Target, a KTSC domain-containing protein: MNLKPVSSSRMNAVGWENNTMFIKFKDGSVYAYMNVSESHYIDFINSPSLGSALARFDKIHPYHRV

Starting antibody Fv: VH: EVQLVESGGGLVQPGGSLRLSCAASGFTLSTYIMHWVRQAPGKGLEWVASIFSSFDLISYADSVKGRFTISADTSKNTAYLQMNSLRAEDTAVYYCARVEFFIDSGGKMTSAMAYWGQGTLVTVSS VL: DIQMTQSPSSLSASVGDRVTITCRASQSIGSYLAWYQQKPGKAPKLLIYSASNLQSGVPSRFSGSRSGTDFTLTISSLQPEDFATYYCQQSNGYRNTYTFGQGTKVEIK

The predicted pose of the binder on its target:
């Protein structure tokens, strides 16, 4: 999958494949978010605040540390 | 259809080396967590190593740290287990497995080893 | 490290019997436990994920439950094809480790 570097205080990169969004954090941890459509992923990566977008995703999408 | 085929097992002397392969088809290996799990004759299952190659996330069981190396080649859609300094207790059938993510009845995300190969036998004997 | 202790090590039962296998985690793992079936000479097969959720294609006579750190696999009416060894596994370890129980061999009389 293609990892997109992001500008964020906590996140290094994000990726998406098969309705799953992945976030690599600066501490080296990786989280998977399920049931993320490609359009929701595009909205996430284009958000003016990735921290705020992630807070919303945490409430909507099941997620798990990988 | 998802398939995993292990190969590279055989007979090897103590202190020797062997490389196992897990050829994947029906999915892109680098986008899934892959495991090696072994089973000594007449014994239970033992987790050996994991790789999530898109993120370079690698973990080993304490029993194999420093001796075994897990890797993947995305161009061949294949995971590998390089086994060095082999010991008699490494004698086992070696399985590769792919993790599947699930949403449980409580709405939480979980995972389990949903797809398994048929295994390859490694015998470490004088 | 989290240890998974299965009991019994083996059991014998008749077709139609209710069979119960127990797995205890040495510390809390929430509901992150899977059950696998393995027949002789075959790879393991996933039966149950997240303690109680049946994998697709698994017969409804199989069920799983959790009470704290104690997990139970139940076969409500044992069938001849259920002769196998059953393993529990801590499936979502926080430390990226994946520990199996020792296994329970089910023999049909």
């Amino acid at each position: 999958m293609n990892l997109k570097p992001v500008s964020s205080s906590r996140m290094n990169a994000v990726g998406w494949e098969n309705n799953t969004m992945f976030i690599k954090f600066k501490d080296g941890s990786v989280y998977a978010y399920m049931n993320v459509s490609e359009s929701h992923y595009i909205d996430f990566i284009n958000s003016p605040s990735l921290g705020s977008a992630l807070a919303r995703f945490d409430k909507i999408h099941p997620y798990h540390r990988v | 259809e998802v398939q995993l085929v292990e190969s590279g097992g055989g007979l090897v002397q103590p202190g020797g080396s062997l490389r196992l392969s897990c050829a994947a088809s029906g999915f892109t290996l680098s986008t899934y967590i892959m495991h090696w799990v072994r089973q000594a004759p007449g014994k239970g299952l033992e987790w050996v190593a994991s790789i999530f190659s898109s993120f370079d996330l690698i973990s080993y069981a304490d029993s194999v740290k420093g001796r075994f190396t897990i890797s993947a080649d995305t161009s061949k859609n294949t995971a590998y287990l390089q086994m060095n300094s082999l010991r008699a207790e490494d004698t086992a059938v070696y399985y590769c497995a792919r993790v599947e993510f699930f949403i449980d009845s409580g709405g939480k995300m979980t995972s389990a080893m949903a797809y398994w190969g048929q295994g390859t036998l490694v015998t470490v004997s004088s | 490290d989290i240890q998974m202790t299965q009991s019994p090590s083996s059991l014998s039962a008749s077709v139609g019997d209710r069979v119960t296998i127990t797995c205890r985690a040495s510390q809390s793992i929430g509901s992150y436990l899977a059950w696998y079936q393995q027949k002789p000479g075959k790879a393991p097969k996933l039966l149950i994920y997240s303690a109680s959720n049946l994998q697709s294609g698994v017969p409804s006579r199989f069920s799983g439950s959790r009470s704290g750190t104690d997990f139970t696999l139940t076969i409500s009416s044992l069938q001849p094809e259920d002769f196998a060894t059953y393993y529990c596994q801590q499936s979502n370890g926080y430390r990226n480790t994946y520990t199996f129980g020792q296994g329970t061999k089910v023999e049909i009389k």

The site spans strand residues E17, F22, K24, V30 to A32, M34 and Y63 to R65 of the target, plus loop residues M1, L3, N18, N35, P62 and V66. Every structure and outcome here is computed, not measured. Antibody numbering is sequential along each chain, and the best design so far serves as the reference.

## Heavy-chain T31S

T31 in CDR-H1 rests against target M1 and E17. With serine, the predicted effect is strongly positive, and this design becomes the reference. S31 still touches M1 and now hydrogen-bonds to its backbone and to E17, although light-chain N92 loosens against target H64. Dropping the methyl group probably lets the hydroxyl reach both partners.

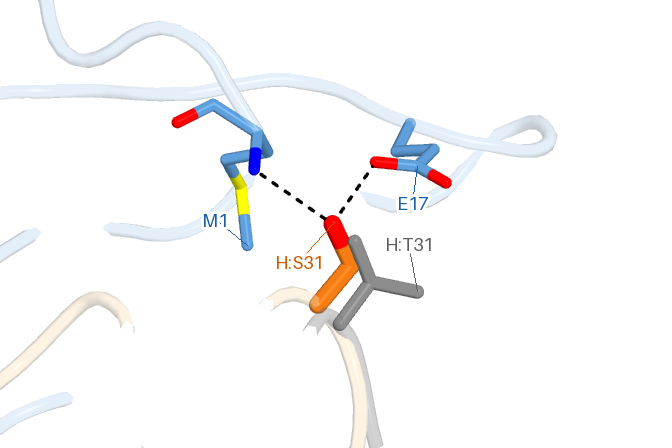
Heavy-chain T31S beside target M1 and E17, with the old side chain gray, the new one orange and the target blue. Only one of the repeated predictions is pictured each time, with dashes for its possible hydrogen bonds; the text goes by what most predictions agree on, which may be fewer bonds.

## Heavy-chain F101E

F101 in CDR-H3 lies against target F22, M34 and V66. Glutamate is expected to hurt badly. No reliable binding pose emerges, plausibly because a charge replaces a ring among three nonpolar neighbors.

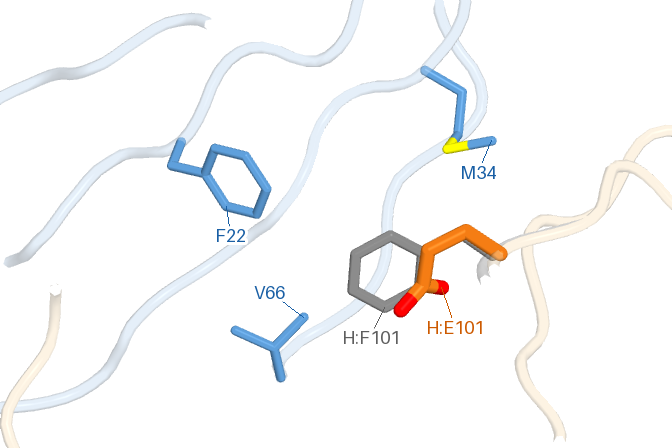
Heavy-chain F101E overlaid on the reference pose, with target F22, M34 and V66.

## Heavy-chain S31I/M109G/S111E

S31 hydrogen-bonds to target M1 and E17. In CDR-H3, M109 spans target A32, M34 and P62 to H64, while S111 has no consistent partner. The combined predicted effect is strongly negative.

I31 touches M1 and E17 without hydrogen bonds, and heavy-chain S30 and S54 also lose their bonds to M1. G109 makes only a backbone hydrogen bond to Y63, and E111 meets H64. Losing both the polar network and the methionine packing likely outweighs the gains, though the blame cannot be divided.

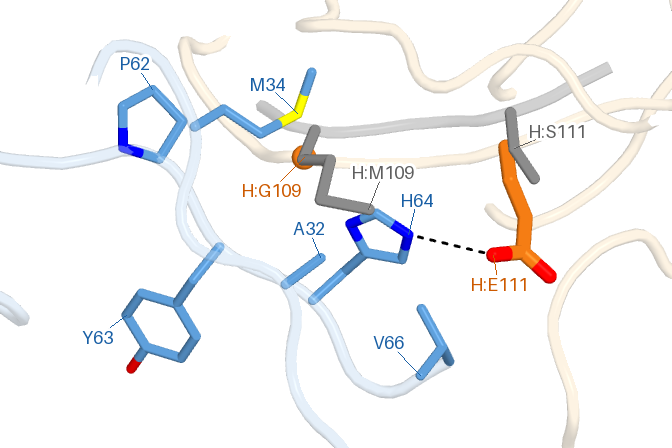
Heavy-chain M109G/S111E near target A32, M34, P62 to H64 and V66.

## Heavy-chain F55L

F55 in CDR-H2 sits among target M1, L3, F22, K24 and V30. Leucine is expected to hurt severely, and the complex cannot be modelled with confidence. Hydrophobicity alone seems insufficient, perhaps because a smaller, branched side chain cannot cover the same surface.

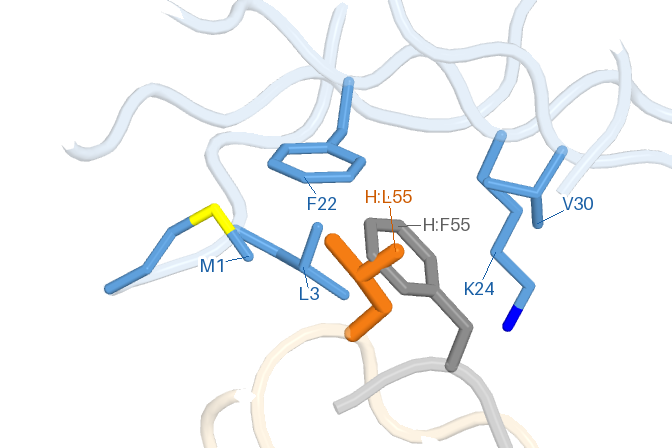
Heavy-chain F55L among target M1, L3, F22, K24 and V30.

## Heavy-chain Y32F/S54L/G107F

Y32 grazes target E17 and N18, S54 hydrogen-bonds to the M1 backbone, and G107 brushes P62. Together the substitutions have a large negative predicted effect, leaving the pose uncertain. Two hydroxyls disappear and a flexible glycine gains a bulky ring, and any of these could be responsible.

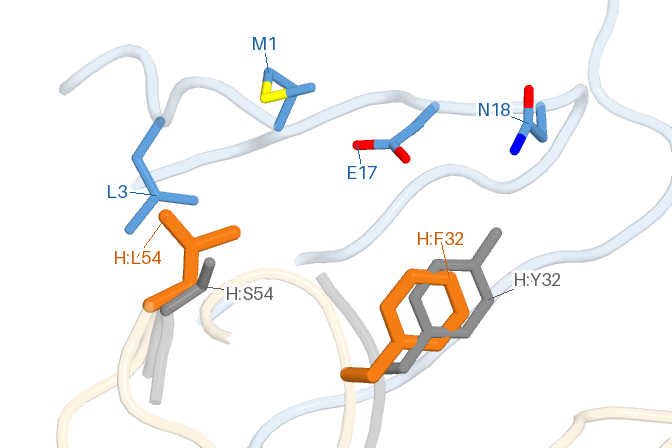
Heavy-chain Y32F/S54L with target M1, L3, E17 and N18.

## Heavy-chain F52I

F52 in CDR-H2 contacts target M1, F22 and V66. For isoleucine the predicted effect is sharply negative, with no dependable pose. The flat ring probably bridges these residues in a way a short, branched side chain cannot.

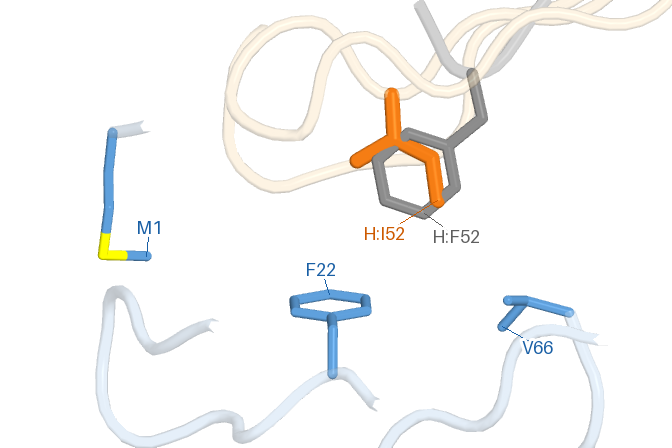
Heavy-chain F52I beside target M1, F22 and V66.

## Heavy-chain F52M/I103Y/M109W

F52 meets target M1, F22 and V66, I103 lies on M34 and P62, and M109 covers A32, M34 and P62 to H64. This design is expected to hurt binding greatly and yields no trustworthy complex. The lost ring at 52 may matter again, or two larger aromatics may crowd the surface around P62.

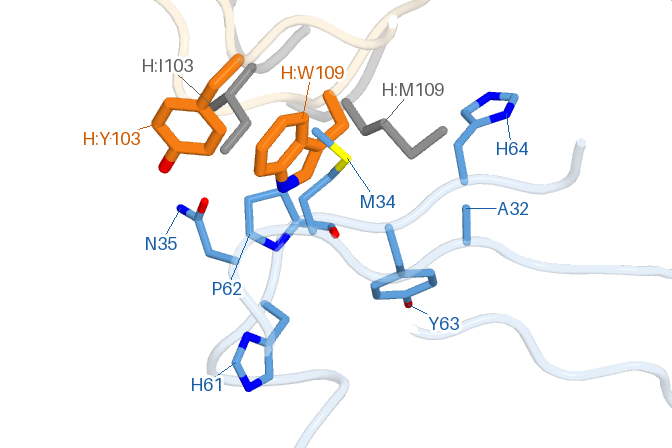
Heavy-chain I103Y/M109W superimposed on the reference pose, near target A32, M34 and P62 to H64.

## Heavy-chain F55E

Glutamate replaces the ring that contacts target M1, L3, F22, K24 and V30. The predicted effect is strongly negative, and the model finds no convincing placement. Any attraction to K24 apparently fails to make up for putting a charge on a largely nonpolar patch.

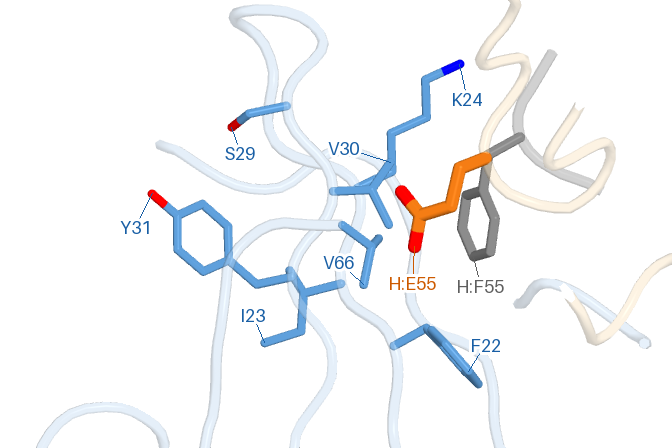
Heavy-chain F55E placed on the reference pose, near target F22, K24, V30 and V66.

## Heavy-chain I33L

I33 in CDR-H1 only skims target V66. The predicted effect of leucine is neutral, so the reference stays. L33 makes the same faint contact, suggesting that the exact branching matters little here.

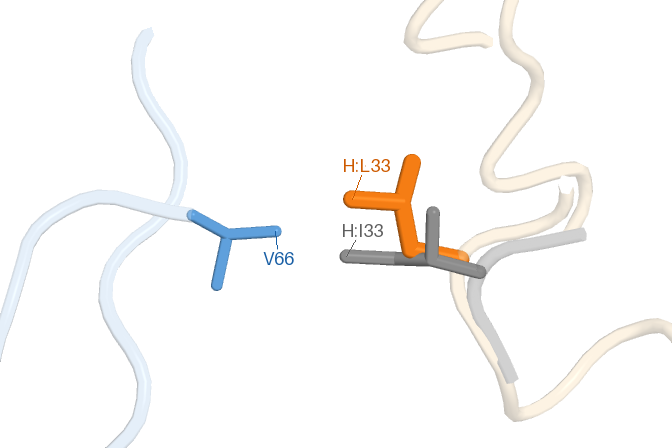
Heavy-chain I33L next to target V66.

## Heavy-chain S31T/F55R/F101H

S31 bonds to target M1 and E17, F55 covers the patch around L3 and V30, and F101 meets F22, M34 and V66. The combination is expected to hurt considerably, with no credible pose. It undoes the serine gain and makes two hydrophobic contact residues polar, so several causes are plausible.

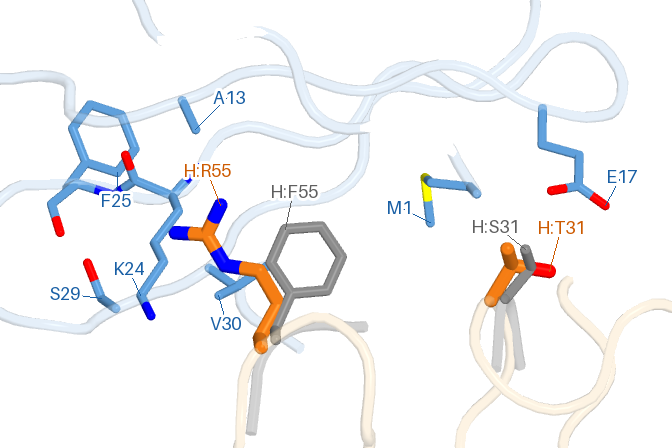
Heavy-chain S31T/F55R overlaid on the reference pose, with target M1, E17, K24 and V30.

## Light-chain Y32R

Y32 in CDR-L1 both leans on target H64 and hydrogen-bonds to it. Arginine has a negative predicted effect. R32 keeps a hydrogen bond but loses the packing, which suggests that the tyrosine ring itself contributes.

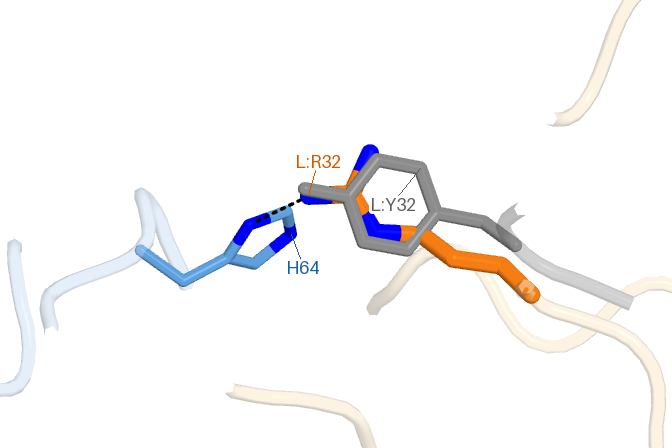
Light-chain Y32R beside target H64.

## Heavy-chain F55Y

This substitution adds a hydroxyl to the ring nestled among target M1, L3, F22, K24 and V30. It is expected to hurt a great deal, and the pose becomes unreliable. The site may lack room or a partner for the hydroxyl. With leucine and glutamate also disfavored, it seems to want phenylalanine specifically.

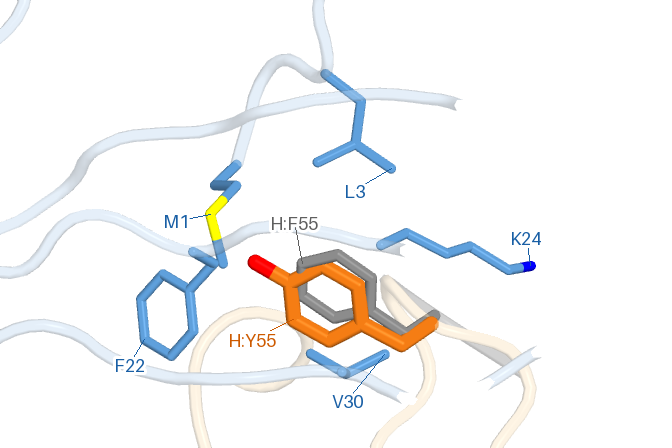
Heavy-chain F55Y laid over the reference pose, among target M1, L3, F22, K24 and V30.

## Light-chain N96R

N96 in CDR-L3 makes no lasting contact with the target. Arginine is expected to help and is carried into the new reference. R96 only brushes target V66, but light-chain Y94 now rests on H64 and R65, and heavy-chain I33 settles against V66. The benefit may be indirect, through the positioning of neighboring residues.

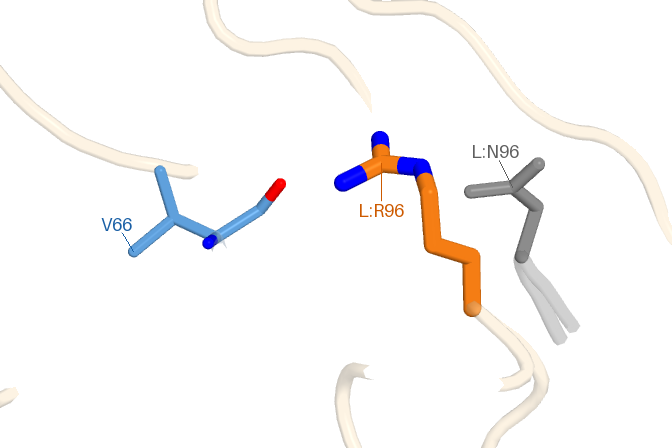
Light-chain N96R near target V66.

## Heavy-chain S31Y/F101Y/F102L

S31 hydrogen-bonds to target M1 and E17, F101 contacts F22, M34 and V66, and F102 just reaches M34. The predicted effect is heavily negative, without a secure pose. Tyrosine could be too large at 31 or too polar at 101, but neither is tested alone.

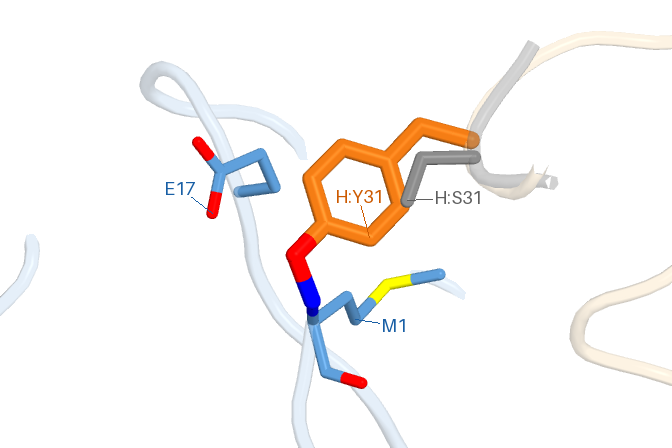
Heavy-chain S31Y with target M1 and E17.

## Heavy-chain Y32E

Y32 lightly touches target E17 and N18. Glutamate is expected to hurt. E32 has no stable target contact, and light-chain Y94 slips off H64. Repulsion from E17 and the loss of the ring are both reasonable explanations.

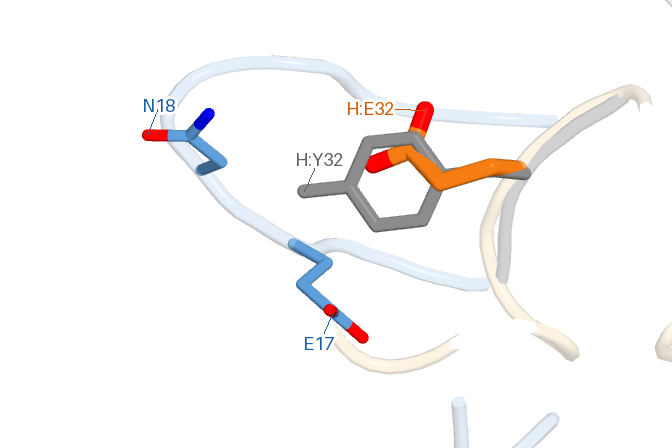
Heavy-chain Y32E near target E17 and N18.

## Light-chain S31N/N92D/G93T

S31 in CDR-L1 has no regular target partner. In CDR-L3, N92 grazes target H64, and G93 grazes H64 and R65. The predicted effect is positive, and all three substitutions are kept.

D92 hydrogen-bonds to H64, while T93 bonds to the R65 backbone and rests on V66. N31 still lacks steady contact, and light-chain Y94 leaves H64. The new CDR-L3 interactions probably explain the gain, though no substitution is isolated.

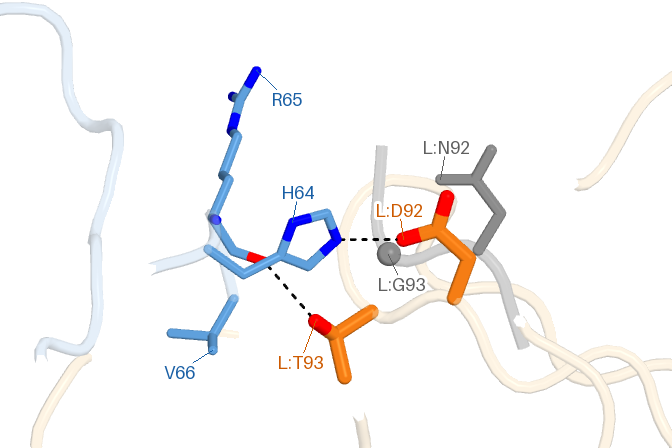
Light-chain N92D/G93T with target H64, R65 and V66.

## The resulting design

The best design overall combines heavy-chain T31S with light-chain S31N/N92D/G93T/N96R. It is predicted to bind far better than the start, with a confidently modelled interface.

Final sequence: VH: EVQLVESGGGLVQPGGSLRLSCAASGFTLSSYIMHWVRQAPGKGLEWVASIFSSFDLISYADSVKGRFTISADTSKNTAYLQMNSLRAEDTAVYYCARVEFFIDSGGKMTSAMAYWGQGTLVTVSS VL: DIQMTQSPSSLSASVGDRVTITCRASQSIGNYLAWYQQKPGKAPKLLIYSASNLQSGVPSRFSGSRSGTDFTLTISSLQPEDFATYYCQQSDTYRRTYTFGQGTKVEIK

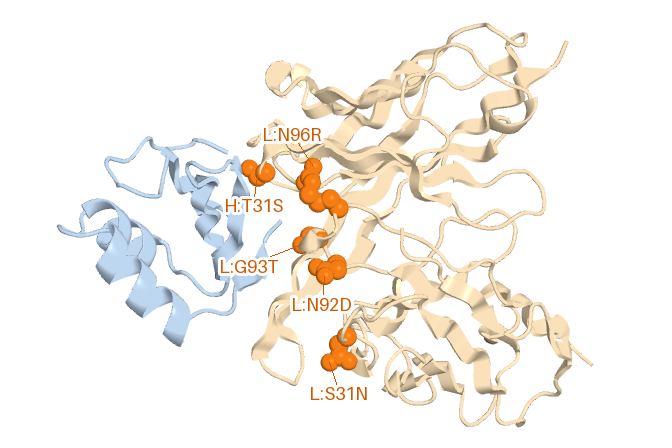
The whole final complex, with the target pale blue, the antibody pale orange and side chains that differ from the start as orange spheres.

## What this target wants

The predictions favor a hydrophobic core of heavy-chain F52, F55 and F101 around target F22. Keep phenylalanine at all three, since every replacement tried, even tyrosine at 55, is expected to hurt. Heavy-chain I103 and M109 extend the packing over M34 and P62, though the evidence for keeping them comes only from combined substitutions.

At the edges, the predictions favor small hydrogen-bonding side chains: heavy-chain S31 toward target M1 and E17, supported by S30 and S54 at M1, and light-chain D92 and T93 along H64 to V66. They also favor light-chain Y32 against H64 and arginine at light-chain 96, while heavy-chain 33 accepts isoleucine or leucine. Avoid charges in the hydrophobic core, bulky residues at heavy-chain 31, and glutamate at heavy-chain 32 beside target E17.